Engineer: The target is a DUF4189 domain-containing protein from Hyphomicrobium sp., possibly just one domain of it.

Target sequence: MGHAQSLLPAKEAGARYGQALGAIEICIGSKLTAKAEELKSTYSDSNAETFTTEAAKVFQAWAAVKNCNRAKDPNQCKIIMDKSCTAAFAEIGPTGTAYPGLLEPPQNERDPASQSP

Starting minibinder: MFKGFAKAIMGFLEQVRAETDDPEIRRELDRYLEQMSRYYENGDDDEEFIEIVHAVLRLILRA

A model of the two together, with the target as the first chain:
């Protein structure tokens, strides 16, 4: 049973890739990393199908969070989006506990000390 | 009030449940579907709804 940066089962890797894709829809300014693209390219044949199917499912769920923007309470929508974004970074961000390095935070707004020159 | 969003999530969860064969995950999906349905009908606790949404997002990663 793979963990962290080891070769994950295709379904598990697909879930994390889909989570990253969904997170860039709700975490303004965040981006996929090269590590995420490398992860996608790891799987072939039936494993690629499993990866893609799982990624689409998880992406649909995580990206759907921004549909809360159609709610009548925009403050509650921001709470949902912020919490979902924080969870994604906790799991797949630079120090993520599930698969670190799939998601890159927005620059300048989160850490002025780490912004470009 | 998130009634439209809750209904959309319920439809998605029913689809995932139909495709998932892990009995423990199916049981968890049933529990969240029941919670979402009660919110849809009586939706007066938006904080509880937010927690259900995040629990659902985490469950989908395993389903």
């Amino acid at each position: 049973m793979g963990h962290a940066q080891s070769l994950l089962p295709a379904k598990e890797a697909g879930a994390r890739y889909g989570q990253a894709l969904g997170a860039i829809e709700i975490c303004i300014g965040s981006k996929l990393t090269a590590k995420a693209e490398e992860l996608k390219s790891t799987y072939s044949d039936s494993n690629a199908e499993t990866f893609t199917t799982e990624a689409a499912k998880v992406f649909q769920a995580w990206a759907a969070v921004k549909n809360c923007n159609r709610a009548k309470d925009p403050n509650q929508c921001k709470i949902i989006m912020d919490k979902s974004c924080t969870a994604a970074f906790a799991e797949i961000g630079p120090t993520g506990t599930a698969y670190p390095g799939l998601l890159e935070p927005p620059q300048n707004e989160r850490d002025p000390a780490s912004q470009s020159p | 009030m998130f009634k439209g969003f809750a209904k959309a999530i319920m439809g998605f969860l029913e689809q995932v449940r139909a495709e998932t064969d892990d009995p423990e995950i199916r049981r968890e999906l049933d529990r969240y579907l029941e919670q979402m349905s009660r919110y849809y009908e009586n939706g007066d606790d938006d904080e509880e709804f937010i927690e259900i949404v995040h629990a659902v997002l985490r469950l989908i990663l395993r389903a």

Analyst: All structures and outcomes here are computed predictions, not measurements.

Engineer: Does the binder mutant D46L show enhanced affinity over the starting design?

Analyst: No, predicted affinity is greatly diminished. D46, in the binder's third helix, rests against target Q76, and with leucine the complex has no reliable pose. A glutamine amide may need a polar partner here, and leucine's side chain cannot hydrogen-bond.

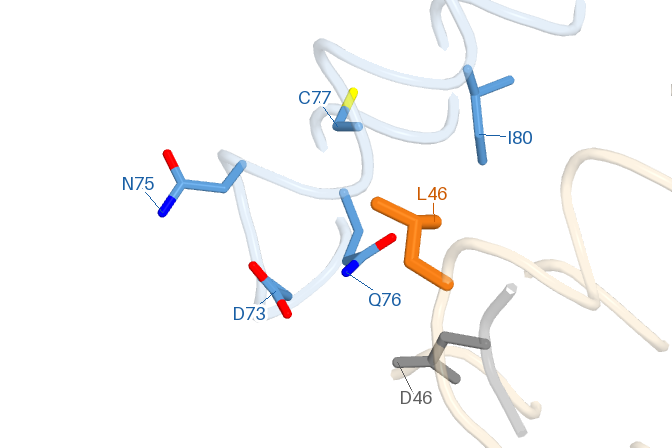
D46L on the earlier pose near target Q76 and I80, with the old side chain gray, the new one orange and target residues blue. Here and below, any dashes link polar atoms that lie close in one sampled model; the text counts only contacts that most of the models share.

Engineer: Suppose someone swaps in I60A. Is that an upgrade?

Analyst: No, a predicted downgrade. Binder I60, late in helix 3, lies against target K57, V58 and A61. Alanine is probably too short to cover that largely nonpolar surface, and the mutant's placement becomes uncertain.

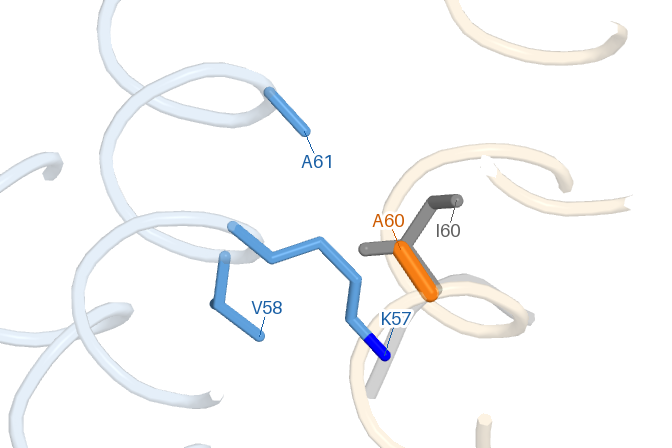
I60A on the earlier pose, beside target K57, V58 and A61.

Engineer: Any binding penalty from F2L?

Analyst: None; it's a predicted bonus, and this becomes the current lead. In the binder's opening loop, F2 touches target C68, A71, Q76, C77 and I80, whereas leucine meets D73 and Q76. The smaller side chain may settle more easily, but the contacts alone don't explain the gain.

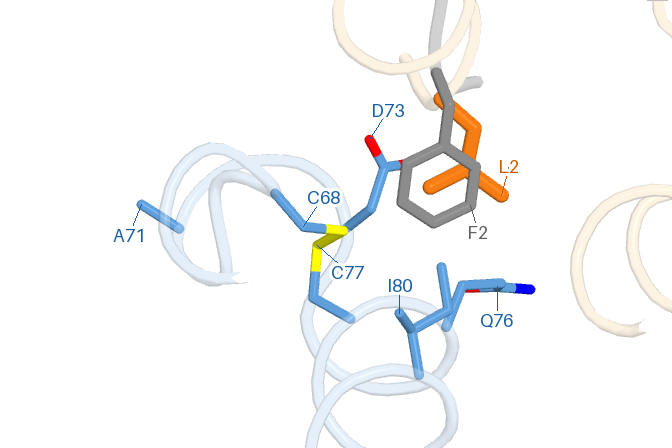
F2L among target C68, D73, Q76 and I80.

Engineer: Is L2V+D46N+F49Q+L61A bad news for binding?

Analyst: Yes, predicted binding suffers badly. In the current lead, L2 meets target D73 and Q76, D46 hydrogen-bonds to Q76, F49 grazes I80, and L61 sits against A15, Q19 and V58. The mutant has no dependable pose. It gives up nonpolar bulk and a charge together, so no single mutation can be blamed.

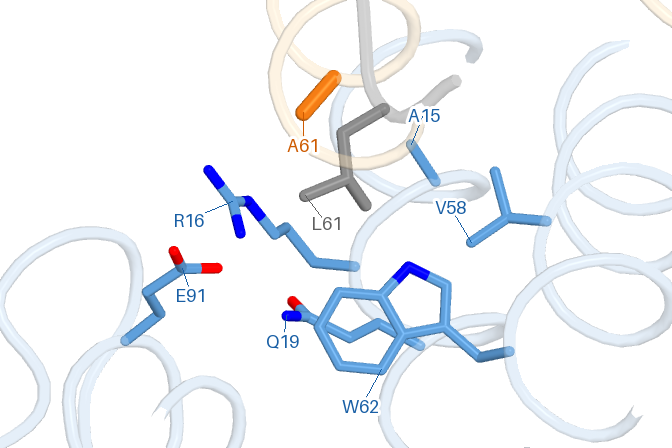
L61A on the earlier pose, near target A15, Q19 and V58.

Engineer: Assuming E51S were built, would it beat the current lead?

Analyst: Probably not; it is expected to fall far short, with no clear docking position. E51 in binder helix 3 only brushes target K83 in the current lead, though they form a salt bridge in the starting design. Serine lacks both charge and reach, so that attraction may matter more than the light contact suggests.

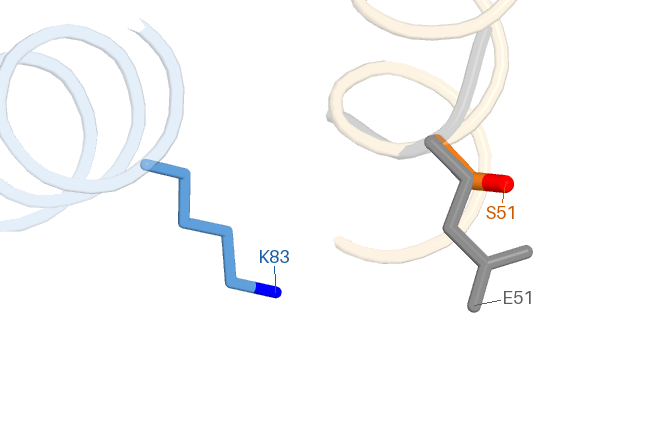
E51S beside target K83.

Engineer: Does L57I enhance affinity?

Analyst: No, computed affinity drops sharply, and the pose is unresolved. Binder L57, in helix 3, nestles against target A61 and W62, with a backbone hydrogen bond to W62. Isoleucine is equally large but branches nearer the backbone, which suggests shape matters as much as hydrophobicity here.

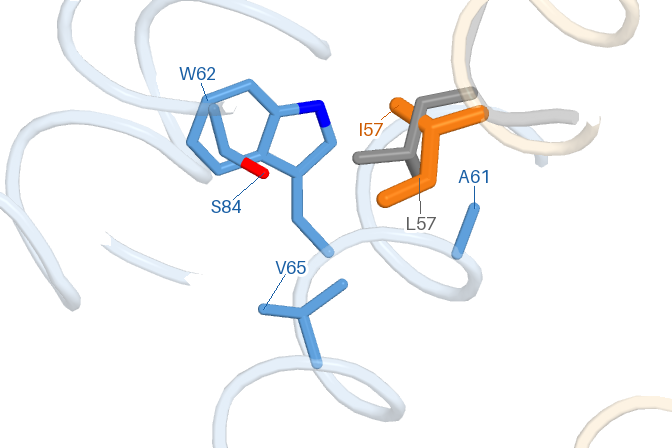
L57I near target A61, W62 and V65.

Engineer: Would F5D be an upgrade?

Analyst: No, a severe downgrade in the prediction. F5 in binder helix 1 covers target A64, V65, N67, C68 and I80, and the mutant finds no convincing placement. Pressing a charged aspartate onto that mostly nonpolar patch probably strips its water without offering a partner.

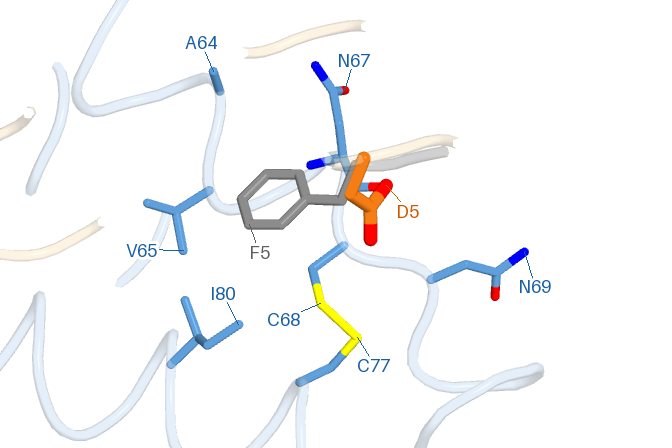
F5D on the earlier pose, facing target V65, C68 and I80.

Engineer: Is there a penalty for L57Y?

Analyst: Yes, a heavy predicted penalty. The binder leucine's fit against target A61 and W62 again gives way to an uncertain pose. With both isoleucine and a bulky phenol ring faring poorly, I infer a snug site that suits leucine's shape.

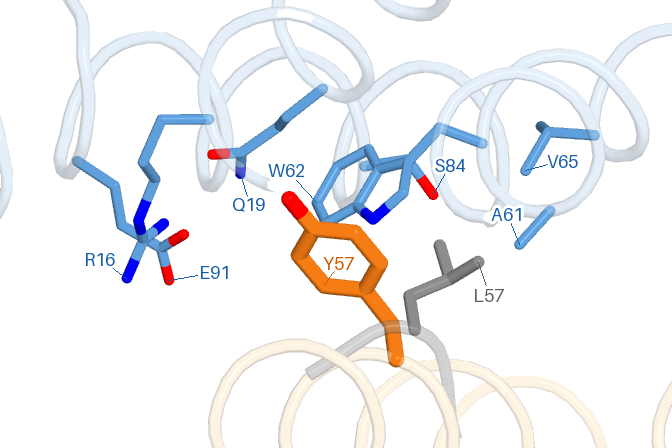
L57Y on the earlier pose, near target A61, W62 and V65.

Engineer: Is F12Y bad news?

Analyst: Yes, modelled binding suffers greatly. F12 in binder helix 1 leans on target Q60 and A61. Tyrosine adds only a hydroxyl, yet no trustworthy pose emerges. There may be too little room for it, or no hydrogen-bond partner.

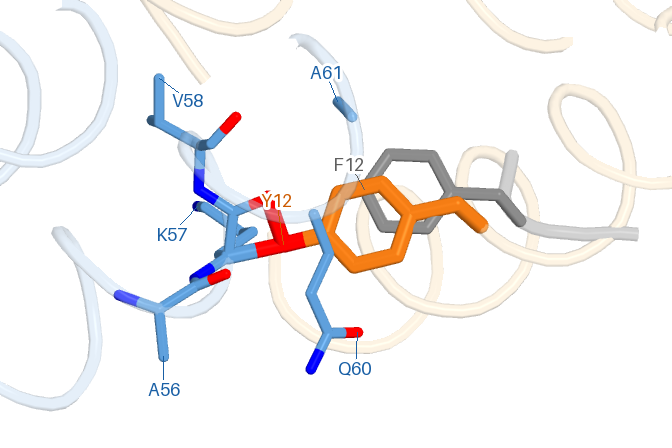
F12Y beside target K57, Q60 and A61.

Engineer: If M1Y were built, would it beat the current lead?

Analyst: Probably not; the prediction puts it far behind. M1, at the binder's tip, rests on target D73 in a loop. With tyrosine the binding arrangement is unclear, perhaps because a large, rigid ring sits badly beside that charged loop.

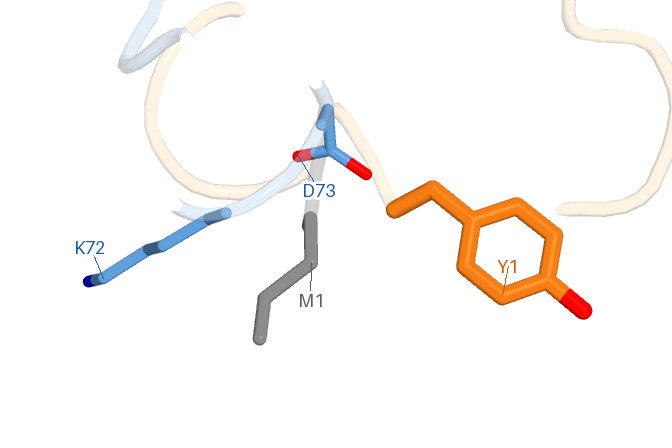
M1Y on the earlier pose, by target K72 and D73.

Engineer: Does M1S show enhanced affinity?

Analyst: Yes, enhanced in the prediction, so M1S joins F2L in the current lead. Where methionine presses on target D73, serine only skims K72 and D73. Taken with the tyrosine result, this suggests the charged loop prefers a small, polar neighbor.

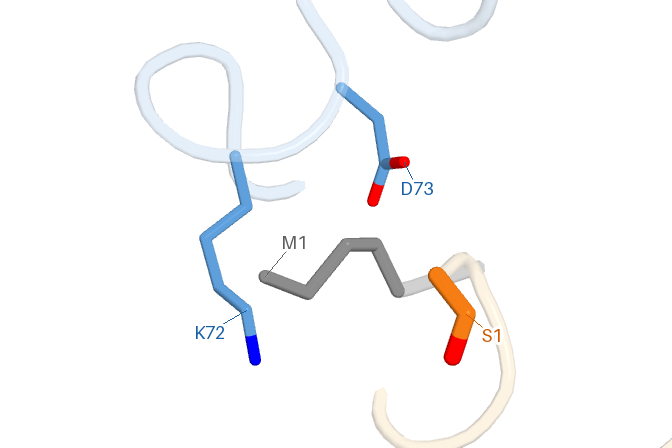
M1S next to target K72 and D73.

Engineer: Suppose D46L goes into this lead. Is that an upgrade?

Analyst: No, a large predicted downgrade here too. Leucine still touches target Q76 but loses aspartate's hydrogen bond to it. Binder L2 and F49 gain contact with target I80, binder I50 trades Q76 for K83, and binder L57 loses its backbone bond to W62. The added packing apparently cannot replace the polar links.

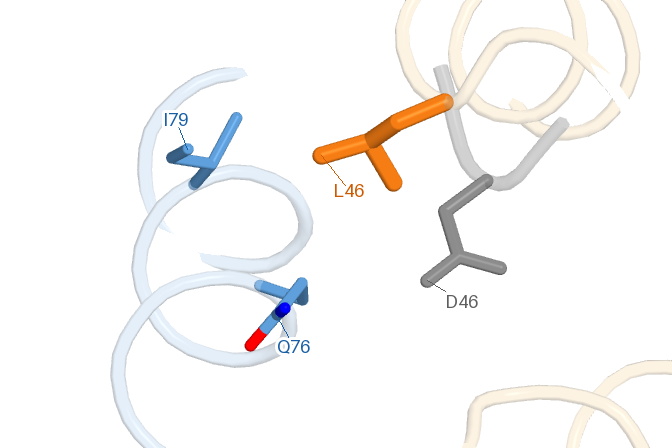
D46L beside target Q76 and I79.

Engineer: Any penalty from L61Y?

Analyst: Yes, a steep one is predicted. L61, near the end of binder helix 3, tucks against target A15, Q19, V58 and W62. Tyrosine leaves the pose in doubt, plausibly because its ring is too large for this space between target helices.

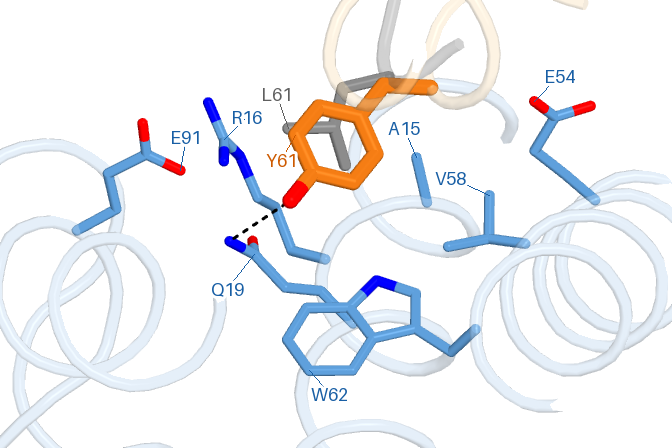
L61Y among target A15, Q19, V58 and W62.

Engineer: And is L61E bad news?

Analyst: Yes, computed binding suffers heavily. Glutamate forms a salt bridge with target R16, hydrogen-bonds to W62 and still touches V58, but it also approaches the like-charged E91. Binder L2 loses target D73, binder I60 loses V58, and binder L57's backbone bond to W62 disappears. Repulsion and the cost of burying a charge probably outweigh the new bonds.

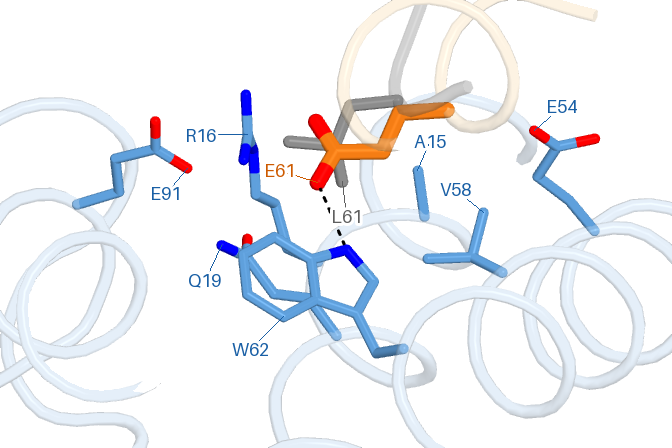
L61E near target R16, W62 and E91.

Engineer: Would L2P, once built, beat the current lead?

Analyst: Probably not; they're predicted to be about even, so leucine stays. Proline meets target N69 instead of D73 and Q76. Binder F12, E19 and Y39 gain contacts with target A64, K57 and R70 respectively, E19's being a salt bridge. Binder F5 loses target I80, V16 loses K57, and D46 loses its hydrogen bond to Q76. The changes seem to cancel.

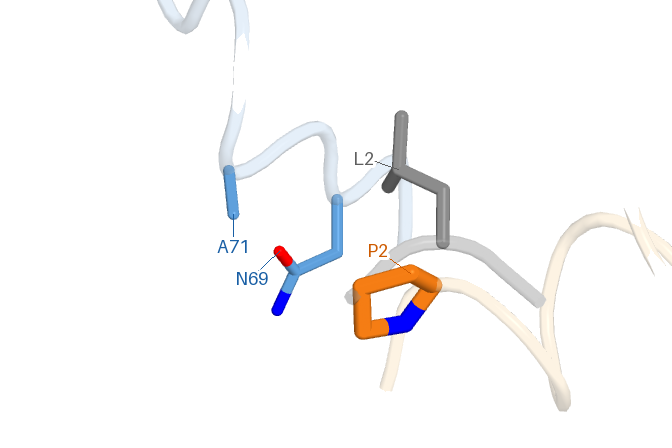
L2P near target N69 and A71, with the old binder laid onto the new pose.

Engineer: Does A63K improve affinity?

Analyst: No, predicted affinity is much diminished. A63, the binder's last residue, makes a backbone hydrogen bond to target K11, and the mutant cannot be placed with confidence. Its added positive charge may be repelled by target K11 and K57.

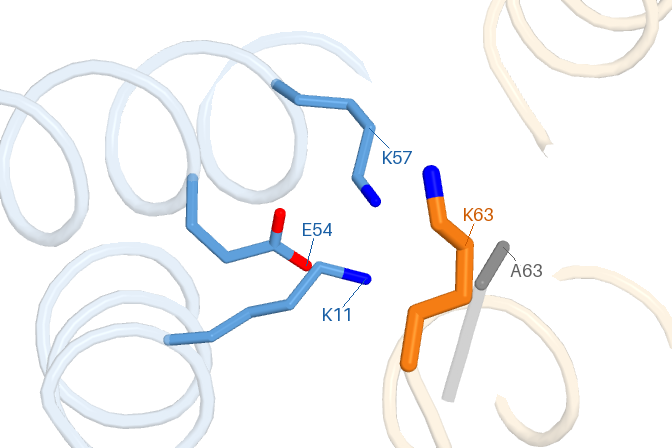
A63K on the earlier pose, near target K11, E54 and K57.

Engineer: Is swapping in F12I an upgrade?

Analyst: Yes, a predicted upgrade, and the current lead now carries M1S+F2L+F12I. Isoleucine touches target Q60 and A61 just as phenylalanine does, so the contacts don't show why. Given tyrosine's poor showing, a compact nonpolar side chain may simply fit better against this helix.

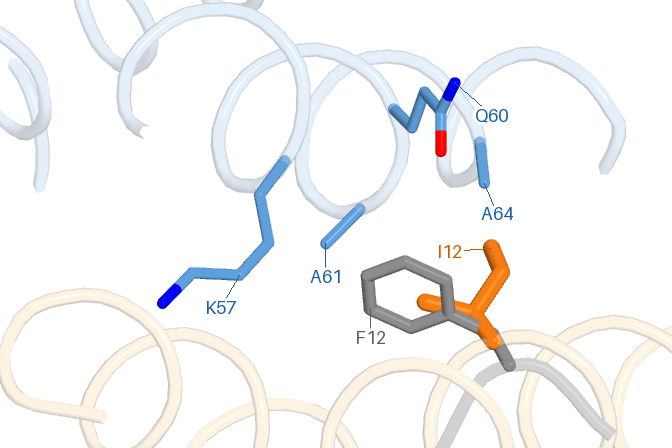
F12I beside target Q60 and A61.

Engineer: Any penalty from F5L+E19R+H54L+L61I?

Analyst: None; it's a predicted bonus, and all four enter the current lead. Binder L5 keeps target C68 and I80 but lets go of V65 and N67. R19 grazes target T53 as well as K57, which E19 also brushes. L54 adds target S84 to histidine's contact with K83, and I61 adds R16 to leucine's Q19 and W62.

Elsewhere, binder I60 gains packing and a backbone hydrogen bond with target K57, while binder R58 loses its salt bridge to E91. Better-fitting aliphatic side chains could explain the gain, but no mutation can be credited alone.

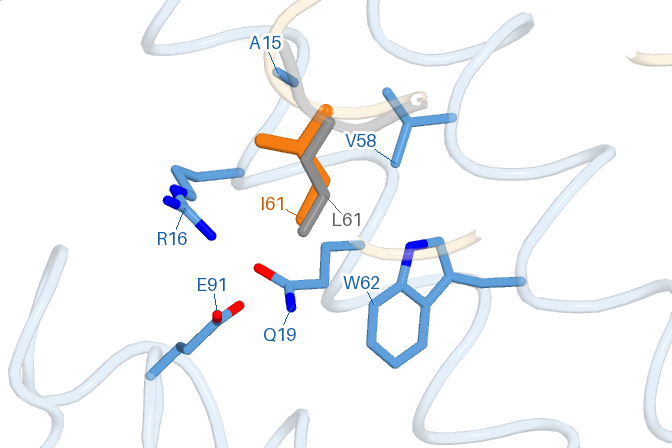
L61I near target R16, Q19 and W62.

Engineer: Is L2I+D46Q+V53L+R58A bad news for binding?

Analyst: Yes, predicted binding suffers. Binder I2 keeps leucine's contacts with target Q76 and I80, and swaps packing on D73 for a backbone hydrogen bond. Q46 adds a hydrogen bond to Q76. L53 skims target I80 and S84 instead of V65, and A58 gives up arginine's faint contact with W62 and E91.

Binder L5 and I61 gain target V65 and V58 respectively, but S1 loses its backbone bond to D73 and E51 its salt bridge to K83. Those losses may matter, though the mutations' effects can't be separated.

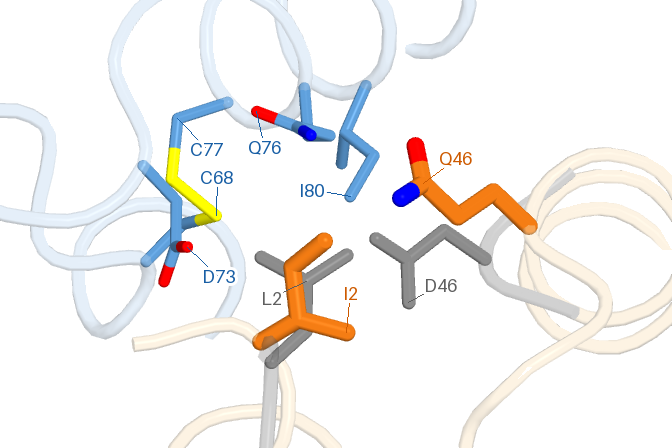
L2I+D46Q near target D73, Q76 and I80.

Engineer: Which design comes out best overall?

Analyst: The one carrying M1S+F2L+F5L+F12I+E19R+H54L+L61I. It is predicted to bind far better than the starting design, with a confidently modelled interface.

Its sequence: SLKGLAKAIMGILEQVRARTDDPEIRRELDRYLEQMSRYYENGDDDEEFIEIVLAVLRLIIRA

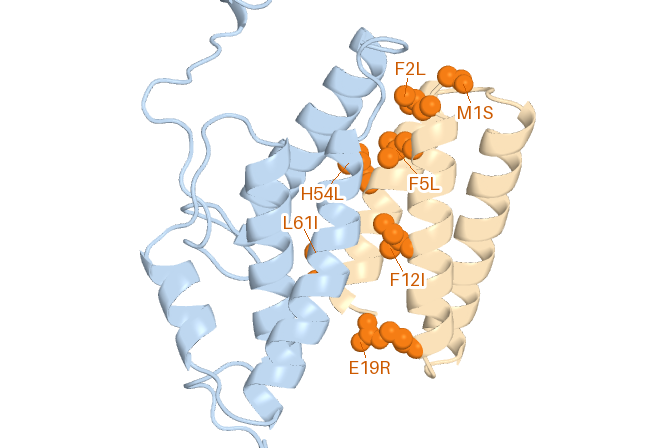
The final complex, with the target pale blue, the binder pale orange and side chains that differ from the start as orange spheres.

Engineer: So what does this target want from a binder?

Analyst: The predictions favor aliphatic side chains of the right shape along its helices. Binder L57 sits on target A61, W62 and V65, I60 covers K57, V58 and A61, and I61 meets R16, Q19 and W62. From binder helix 1, I12 suits target Q60 and A61, with V16 on K57. Binder L2, L5 and I50 gather around target I80, and L54 lies on K83 and S84. Support for L5, L54 and I61 comes only from a combined mutant.

Around that packing, they favor a small polar residue at binder position 1 by target D73, aspartate at 46 by Q76, and glutamate at 51 opposite K83. They disfavor tyrosine at binder positions 1, 12, 57 and 61, acidic residues at 5 and 61, lysine at 63, leucine at 46, shortening 51 or 60, and even isoleucine in place of leucine at 57.